Side-chain chemistry at a minibinder interface

An exposed protein surface that mixes greasy and polar groups poses a chemical problem: a binder must cover the first without depriving the second of hydrogen bonds. Here that surface belonged to the molybdopterin synthase sulfur carrier subunit from Eubacteriales.

Target sequence: MVGLMEKLNITVNLLGYLMWCPTGRGKEHRLEVDKGAKIADVLNKLNVPPEQIHVILKNGKNVDKNTALSEGDIITVSPVVAGG

Starting minibinder, 93 residues: SMSAKELIAEAYKILAQQVELGMELDEIPEDDREARAEYKAELQKLIDEAEAVAEMAEARLKKEEDPKLRKGLRTVISQLKFANKLYRKAIAE

This is the structural model for those sequences.
Amino acid sequence: MVGLMEKLNITVNLLGYLMWCPTGRGKEHRLEVDKGAKIADVLNKLNVPPEQIHVILKNGKNVDKNTALSEGDIITVSPVVAGG
Amino acid sequence: SMSAKELIAEAYKILAQQVELGMELDEIPEDDREARAEYKAELQKLIDEAEAVAEMAEARLKKEEDPKLRKGLRTVISQLKFANKLYRKAIAE
């Protein structure tokens, strides 16, 4: 299954206390993920519990955790809606 | 005493304040110890407030019968405790 070995390069930005969830910690995470991966898969890899997430942005637009990833995606995850 | 709706609203207010303050702390250089100490003290106050609200929400949950309010209380208790656990680690560093 050669197609299942293809990789995507993405960036995940964790806001607020979420930046302390990953073992290595940090706000910005540049990751290589399998083609077909969803945002939920990446958040699980970063140890971000889904119940702690309020907003997910994909390239600046609101999406849900089941949204598929594409090459070069910038994902931003927040535990609350940023002020007004 | 605060109602379930008031406790849920207060919890989200505190969580938002903690996020904003934590973002400001992250932008302060690590070698600026005085500025970091000031923001850590402010964050500690919000951590204490979150703990108090979580305790009140837990007490309210024991007597709340509305399923939607019970779910809301459980959600904010989880978020407040999880955030505080992580923020306490951040302050200790």
């Amino acid at each position: 299954m050669v197609g299942l070995m293809e990789k995507l390069n993405i960036t995940v930005n964790l806001l607020g206390y979420l930046m302390w969830c990953p073992t290595g910690r940090g706000k910005e995470h540049r990751l290589e993920v399998d083609k077909g991966a969803k945002i939920a898969d990446v958040l699980n890899k970063l140890n971000v519990p889904p119940e702690q997430i309020h907003v997910i942005l994909k390239n600046g637009k609101n999406v849900d955790k089941n949204t598929a990833l594409s090459e070069g995606d910038i994902i931003t995850v927040s535990p609350v809606v940023a002020g007004g | 005493s605060m109602s379930a709706k008031e406790l849920i609203a207060e919890a989200y207010k505190i969580l938002a304040q903690q996020v904003e303050l934590g973002m400001e702390l992250d932008e302060i250089p690590e070698d600026d110890r005085e500025a970091r100490a000031e923001y850590k003290a402010e964050l500690q106050k919000l951590i204490d407030e979150a703990e108090a609200v979580a305790e009140m929400a837990e007490a309210r949950l024991k007597k709340e019968e509305d399923p939607k309010l019970r779910k809301g209380l459980r959600t904010v208790i989880s978020q407040l405790k999880f955030a505080n656990k992580l923020y306490r680690k951040a302050i200790a560093e």

All structures and binding outcomes described here were computed predictions, not measurements. At the start, the binder met the target mainly through helices 1 and 3. Each mutant was made from, and compared with, the best design so far, called the parent sequence.

1. According to the structural model, Q to I at position 79 with F to W at position 82 greatly decreased binding. In the parent's helix 3, Q79 only grazed the target, while F82 nestled among target Y17, C21, P49 and Q52. The mutant could not be placed reliably. Tryptophan may have been too large for that pocket, although neither substitution was tested alone.

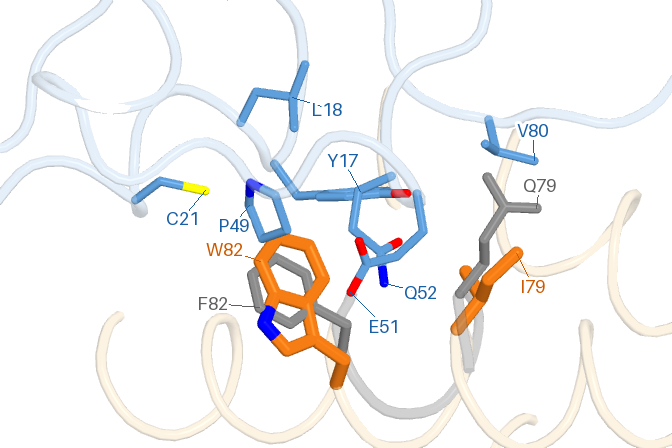
Q to I at 79 and F to W at 82, with old side chains gray, new ones orange, and target residues including Y17, P49 and Q52 blue. Only one of the repeated predictions is pictured each time, with dashes for its possible hydrogen bonds; the text counts only contacts that most of the models share.

2. If Q to Y at position 79 and A to L at position 83 were made, binding was likely to be comparable. Y79 lay against target Q52, V80 and V81, and L83 kept alanine's contact with target Y17. The binder shifted, gaining contacts along helix 1 but losing others, including the hydrogen bond from S78 to target Q52. Gains and losses apparently balanced, and the parent was kept.

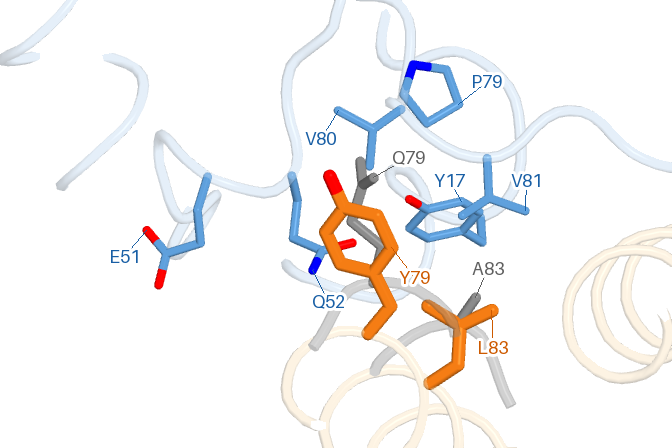
Q to Y at 79 and A to L at 83, near target Y17, Q52, V80 and V81.

3. In this binder, A to W at position 83 with Y to N at position 87 sharply reduced predicted binding. Both original residues had touched target Y17, and Y87 had also hydrogen-bonded to its backbone and covered target W20. No dependable complex emerged, perhaps through crowding at 83, lost aromatic surface at 87, or both.

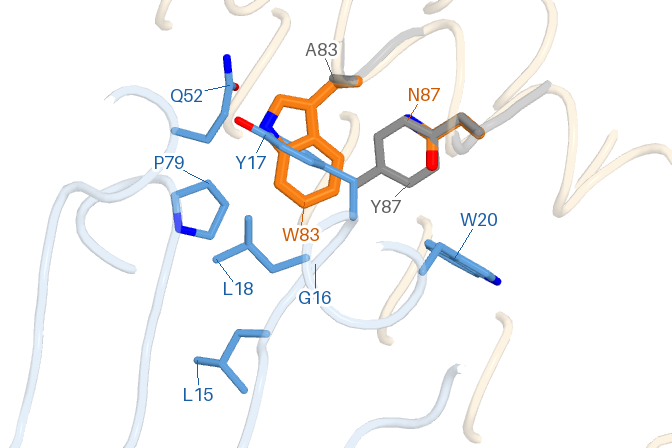
A to W at 83 and Y to N at 87, overlaid on the parent's pose beside target Y17 and W20.

4. The binder was modified through Y to R at position 12 and Q to S at position 79, and its predicted affinity rose. On helix 1, R12 reached target V81, whereas tyrosine had made no lasting contact. S79 replaced glutamine's glancing contacts with a hydrogen bond to target Y17 and packing against V81. The binder shifted, bringing L15, A16 and T75 against target V81, G83 and V80, respectively. This mutant became the parent sequence.

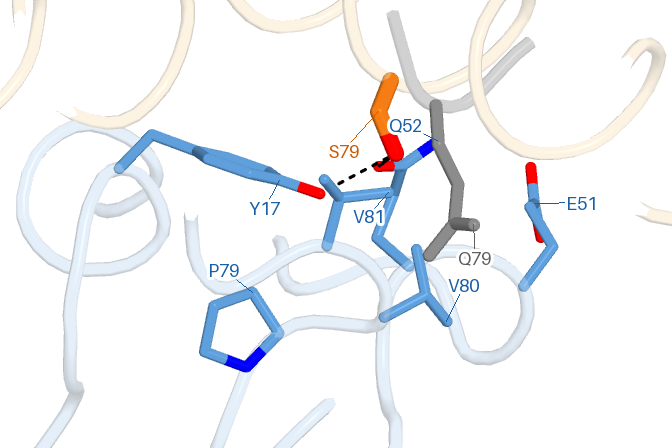
Q to S at 79, near target Y17, Q52 and V81.

5. The mutant with D to L at position 26 and L to I at position 86 was set against the parent sequence, and its computed binding was indistinguishable. L26 rested on target W20, which aspartate had only brushed, while I86 kept W20 but lost target C21. One hydrophobic contact may have offset the other, and neither substitution was retained.

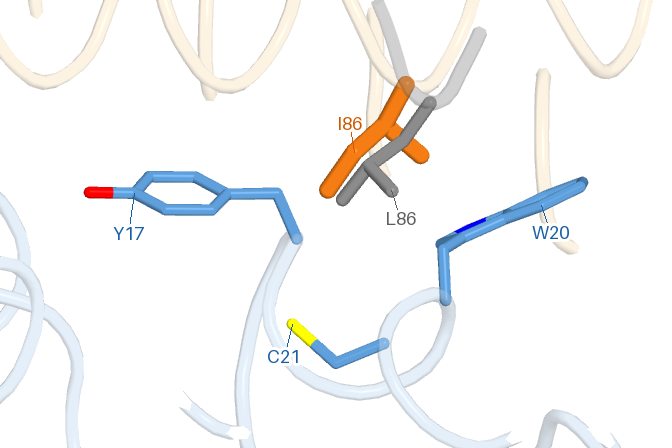
L to I at 86, near target Y17, W20 and C21.

6. The model indicated that A to R at position 16 with F to W at position 82 decreased binding severely. A16 had sat against target G83, where a long side chain probably had little room. As in mutant 1, no convincing arrangement was found, which cast further suspicion on the shared tryptophan without isolating it.

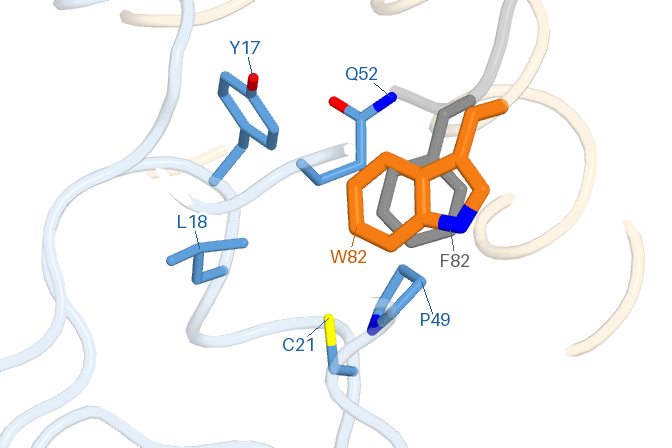
F to W at 82, among target Y17, C21, P49 and Q52.

7. With S to T at position 78 and K to M at position 89, binding was expected to be much the same. Threonine lost serine's hydrogen bond to target Q52, binder R12 slipped off target V81, and position 89 made no stable contact either way. Neither lost interaction therefore seemed essential. The parent stayed unchanged.

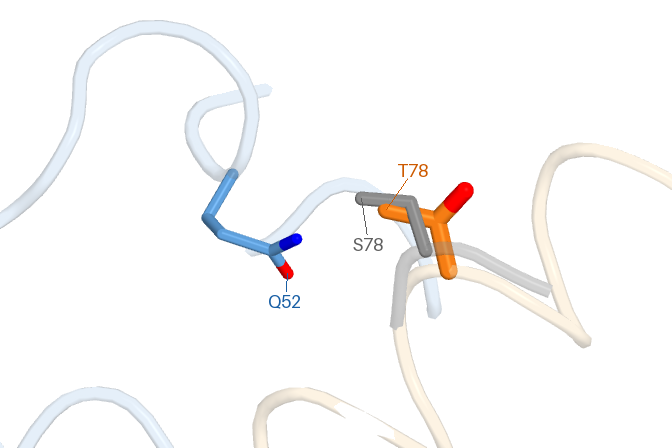
S to T at 78, beside target Q52.

8. In this binder, R to K at position 12 with L to K at position 86 reduced predicted binding. K12 preserved the contact with target V81, while K86 kept target W20 but lost C21. Because mutant 5 had tolerated losing C21, a charge on this hydrophobic patch was the likelier cause.

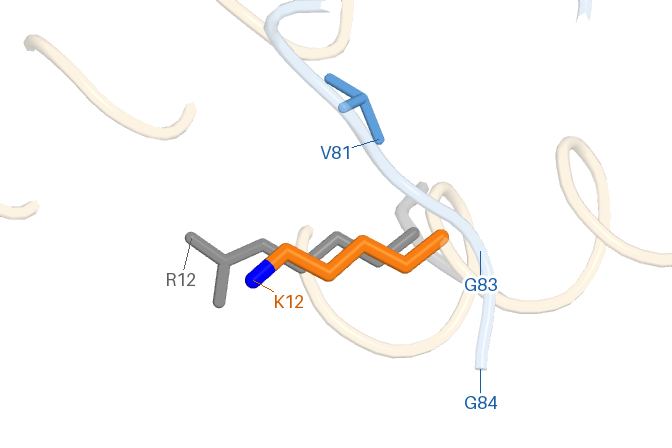
R to K at 12, near target V81, G83 and G84.

9. The binder received V to L at position 76 and E to D at position 93, and its modelled affinity held steady. Position 76 gave up a marginal contact with target V81, and the shorter aspartate still formed the terminal residue's salt bridge to target R25. Either acid appeared to serve, and the parent was kept.

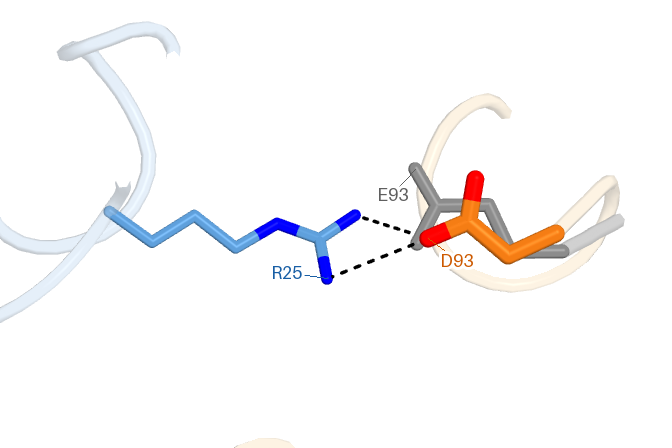
E to D at 93, beside target R25.

10. Compared with the parent sequence, the mutant with G to W at position 22 and F to S at position 82 was far inferior in predicted binding. Its placement was uncertain. Serine presumably left the phenylalanine pocket unfilled, while tryptophan may have crowded target W20, which G22 had just skirted.

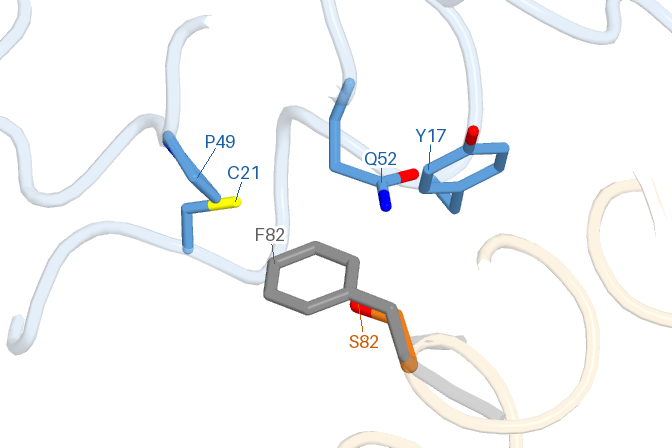
F to S at 82, overlaid on the parent's pose among target Y17, C21, P49 and Q52.

11. According to the model, F to G at position 82 with Y to W at position 87 greatly decreased binding. The originals had covered the pocket beside target Y17 and the ring of target W20, respectively, and the mutant had no well-defined bound position. Glycine removes the side chain and tends to destabilize helices, though the larger ring at 87 may also have contributed.

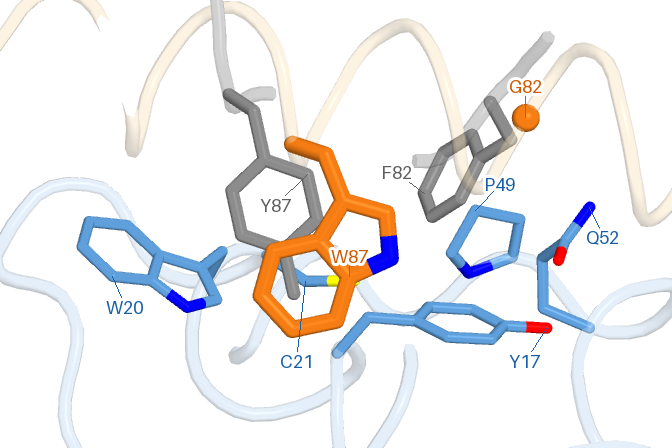
F to G at 82 and Y to W at 87, near target Y17, W20 and P49.

12. If G to A at position 72 and S to Q at position 79 were made, binding was likely to be poorer. Position 72 stayed clear of the target. Q79 hydrogen-bonded to the backbone of target P79 but gave up serine's interactions with Y17 and V81, and binder T75 lost target V80. This suggested that serine had contributed to the gain in mutant 4.

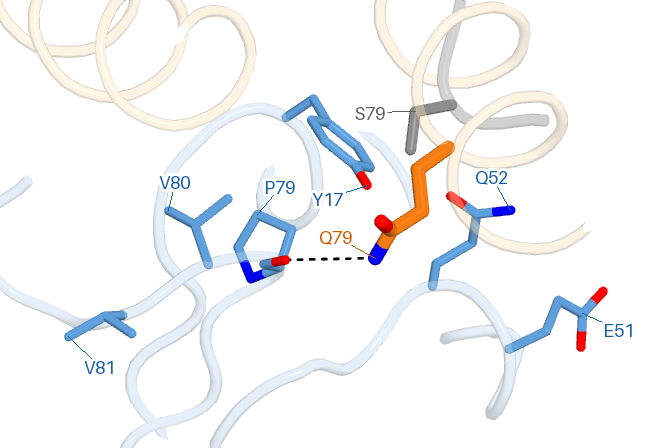
S to Q at 79, near target Y17, P79, V80 and V81.

13. In this binder, Y to K at position 39 with A to L at position 90 strongly boosted predicted binding. Alanine had touched only target W20, whereas leucine also reached R25. Binder M23 now leaned on W20, and binder Y87 hydrogen-bonded to it. Fuller burial of the tryptophan plausibly helped, although position 39, on helix 2 and out of contact, could have acted indirectly. Both substitutions entered the parent sequence.

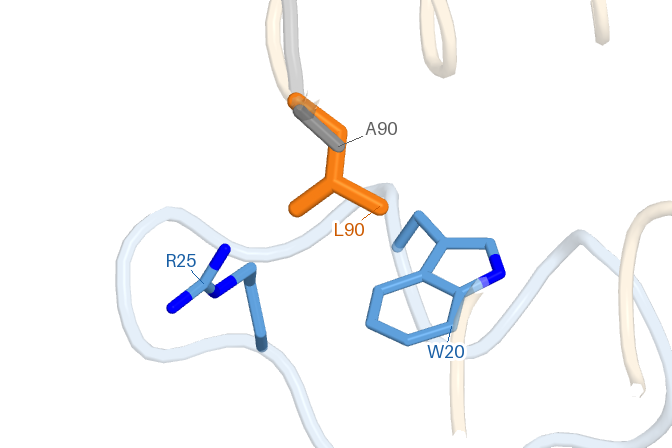
A to L at 90, beside target W20 and R25.

14. The binder was altered through D to P at position 26 and Y to F at position 87, and its computed affinity rose. Proline gave up aspartate's contact with target W20 and salt bridge to R25, and binder L90 also lost R25. F87 lacked tyrosine's hydrogen bond but lay against both target Y17 and W20, while binder V19 gained W20 and L86 gained Y17. Closer packing around these rings seemingly outweighed the polar losses. This mutant became the parent sequence.

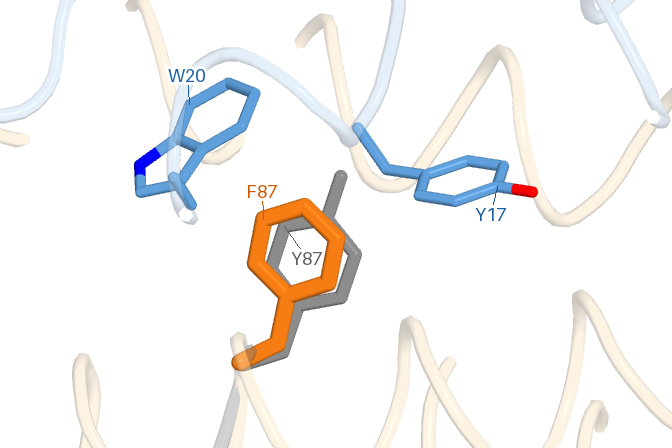
Y to F at 87, beside target Y17 and W20.

15. The mutant with V to A at position 19 and S to R at position 79 was set against the parent sequence, and its predicted binding was far inferior. No trustworthy complex was obtained. Alanine was probably too short to cover target G16, Y17 and W20 as valine had, and arginine may not have reproduced serine's hydrogen bond to Y17.

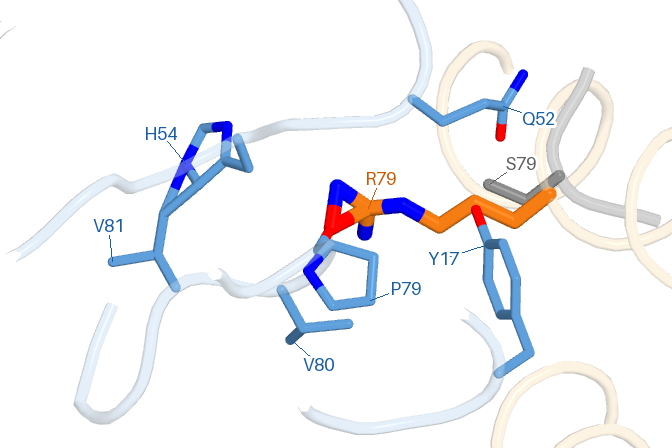
S to R at 79, near target Y17, Q52, H54 and V81.

16. By the model's account, M to R at position 23 with L to D at position 86 decreased binding steeply. R23 retained methionine's contacts with target M19 and W20, but D86 lost target Y17 and C21, keeping only W20. Charged groups are costly to remove from water, so either could have hurt, with the contacts pointing toward aspartate.

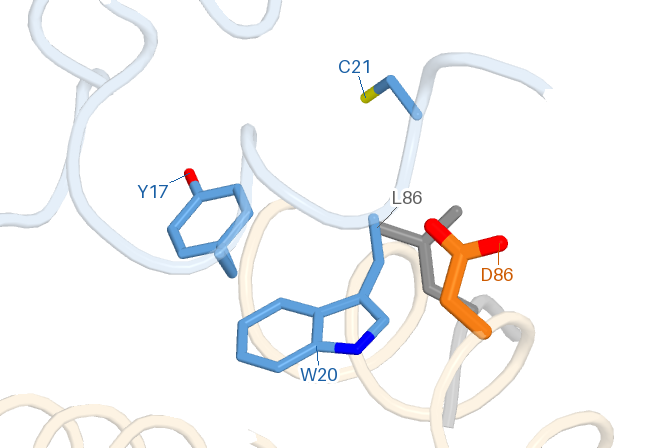
L to D at 86, near target Y17, W20 and C21.

17. With A to M at position 16 and F to H at position 87, binding was expected to be much poorer. M16 still met target G83. H87 touched and hydrogen-bonded to target W20 but lost Y17, and binder V19 parted from W20. The polar ring may have been a poor replacement for phenylalanine, although bulk at 16 could also have mattered.

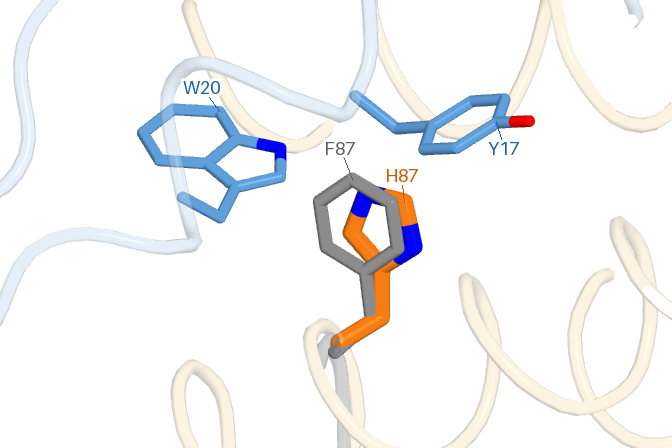
F to H at 87, beside target Y17 and W20.

The best design was mutant 14, predicted to bind far better than the start and with a confidently modelled interface. It carried the substituted residues R12, P26, K39, S79, F87 and L90.

Final sequence: SMSAKELIAEARKILAQQVELGMELPEIPEDDREARAEKKAELQKLIDEAEAVAEMAEARLKKEEDPKLRKGLRTVISSLKFANKLFRKLIAE

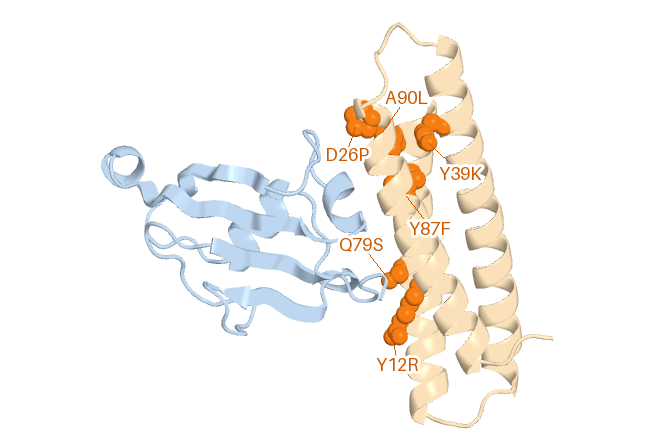
The final complex, with the target pale blue, the binder pale orange and side chains that differ from the start as orange spheres.

The predictions favored a binder that surrounded target Y17 and W20 with nonpolar side chains: L15, V19 and M23 from helix 1, and F82, A83, L86 and F87 from helix 3. Phenylalanine was preferred at 82 and 87, and either leucine or isoleucine suited 86. Leucine at 90 accompanied the largest gain, though it was not among the final steady contacts. Around this core, the favored arrangement had serine at 79 hydrogen-bonding to target Y17, a small residue at 16 against target G83, and an acid at 93 paired with target R25.

The predictions disfavored mutants that replaced F82, put a charge at 86, enlarged A16 or placed asparagine or histidine at 87. Because substitutions always came in pairs, each of these preferences remained an inference.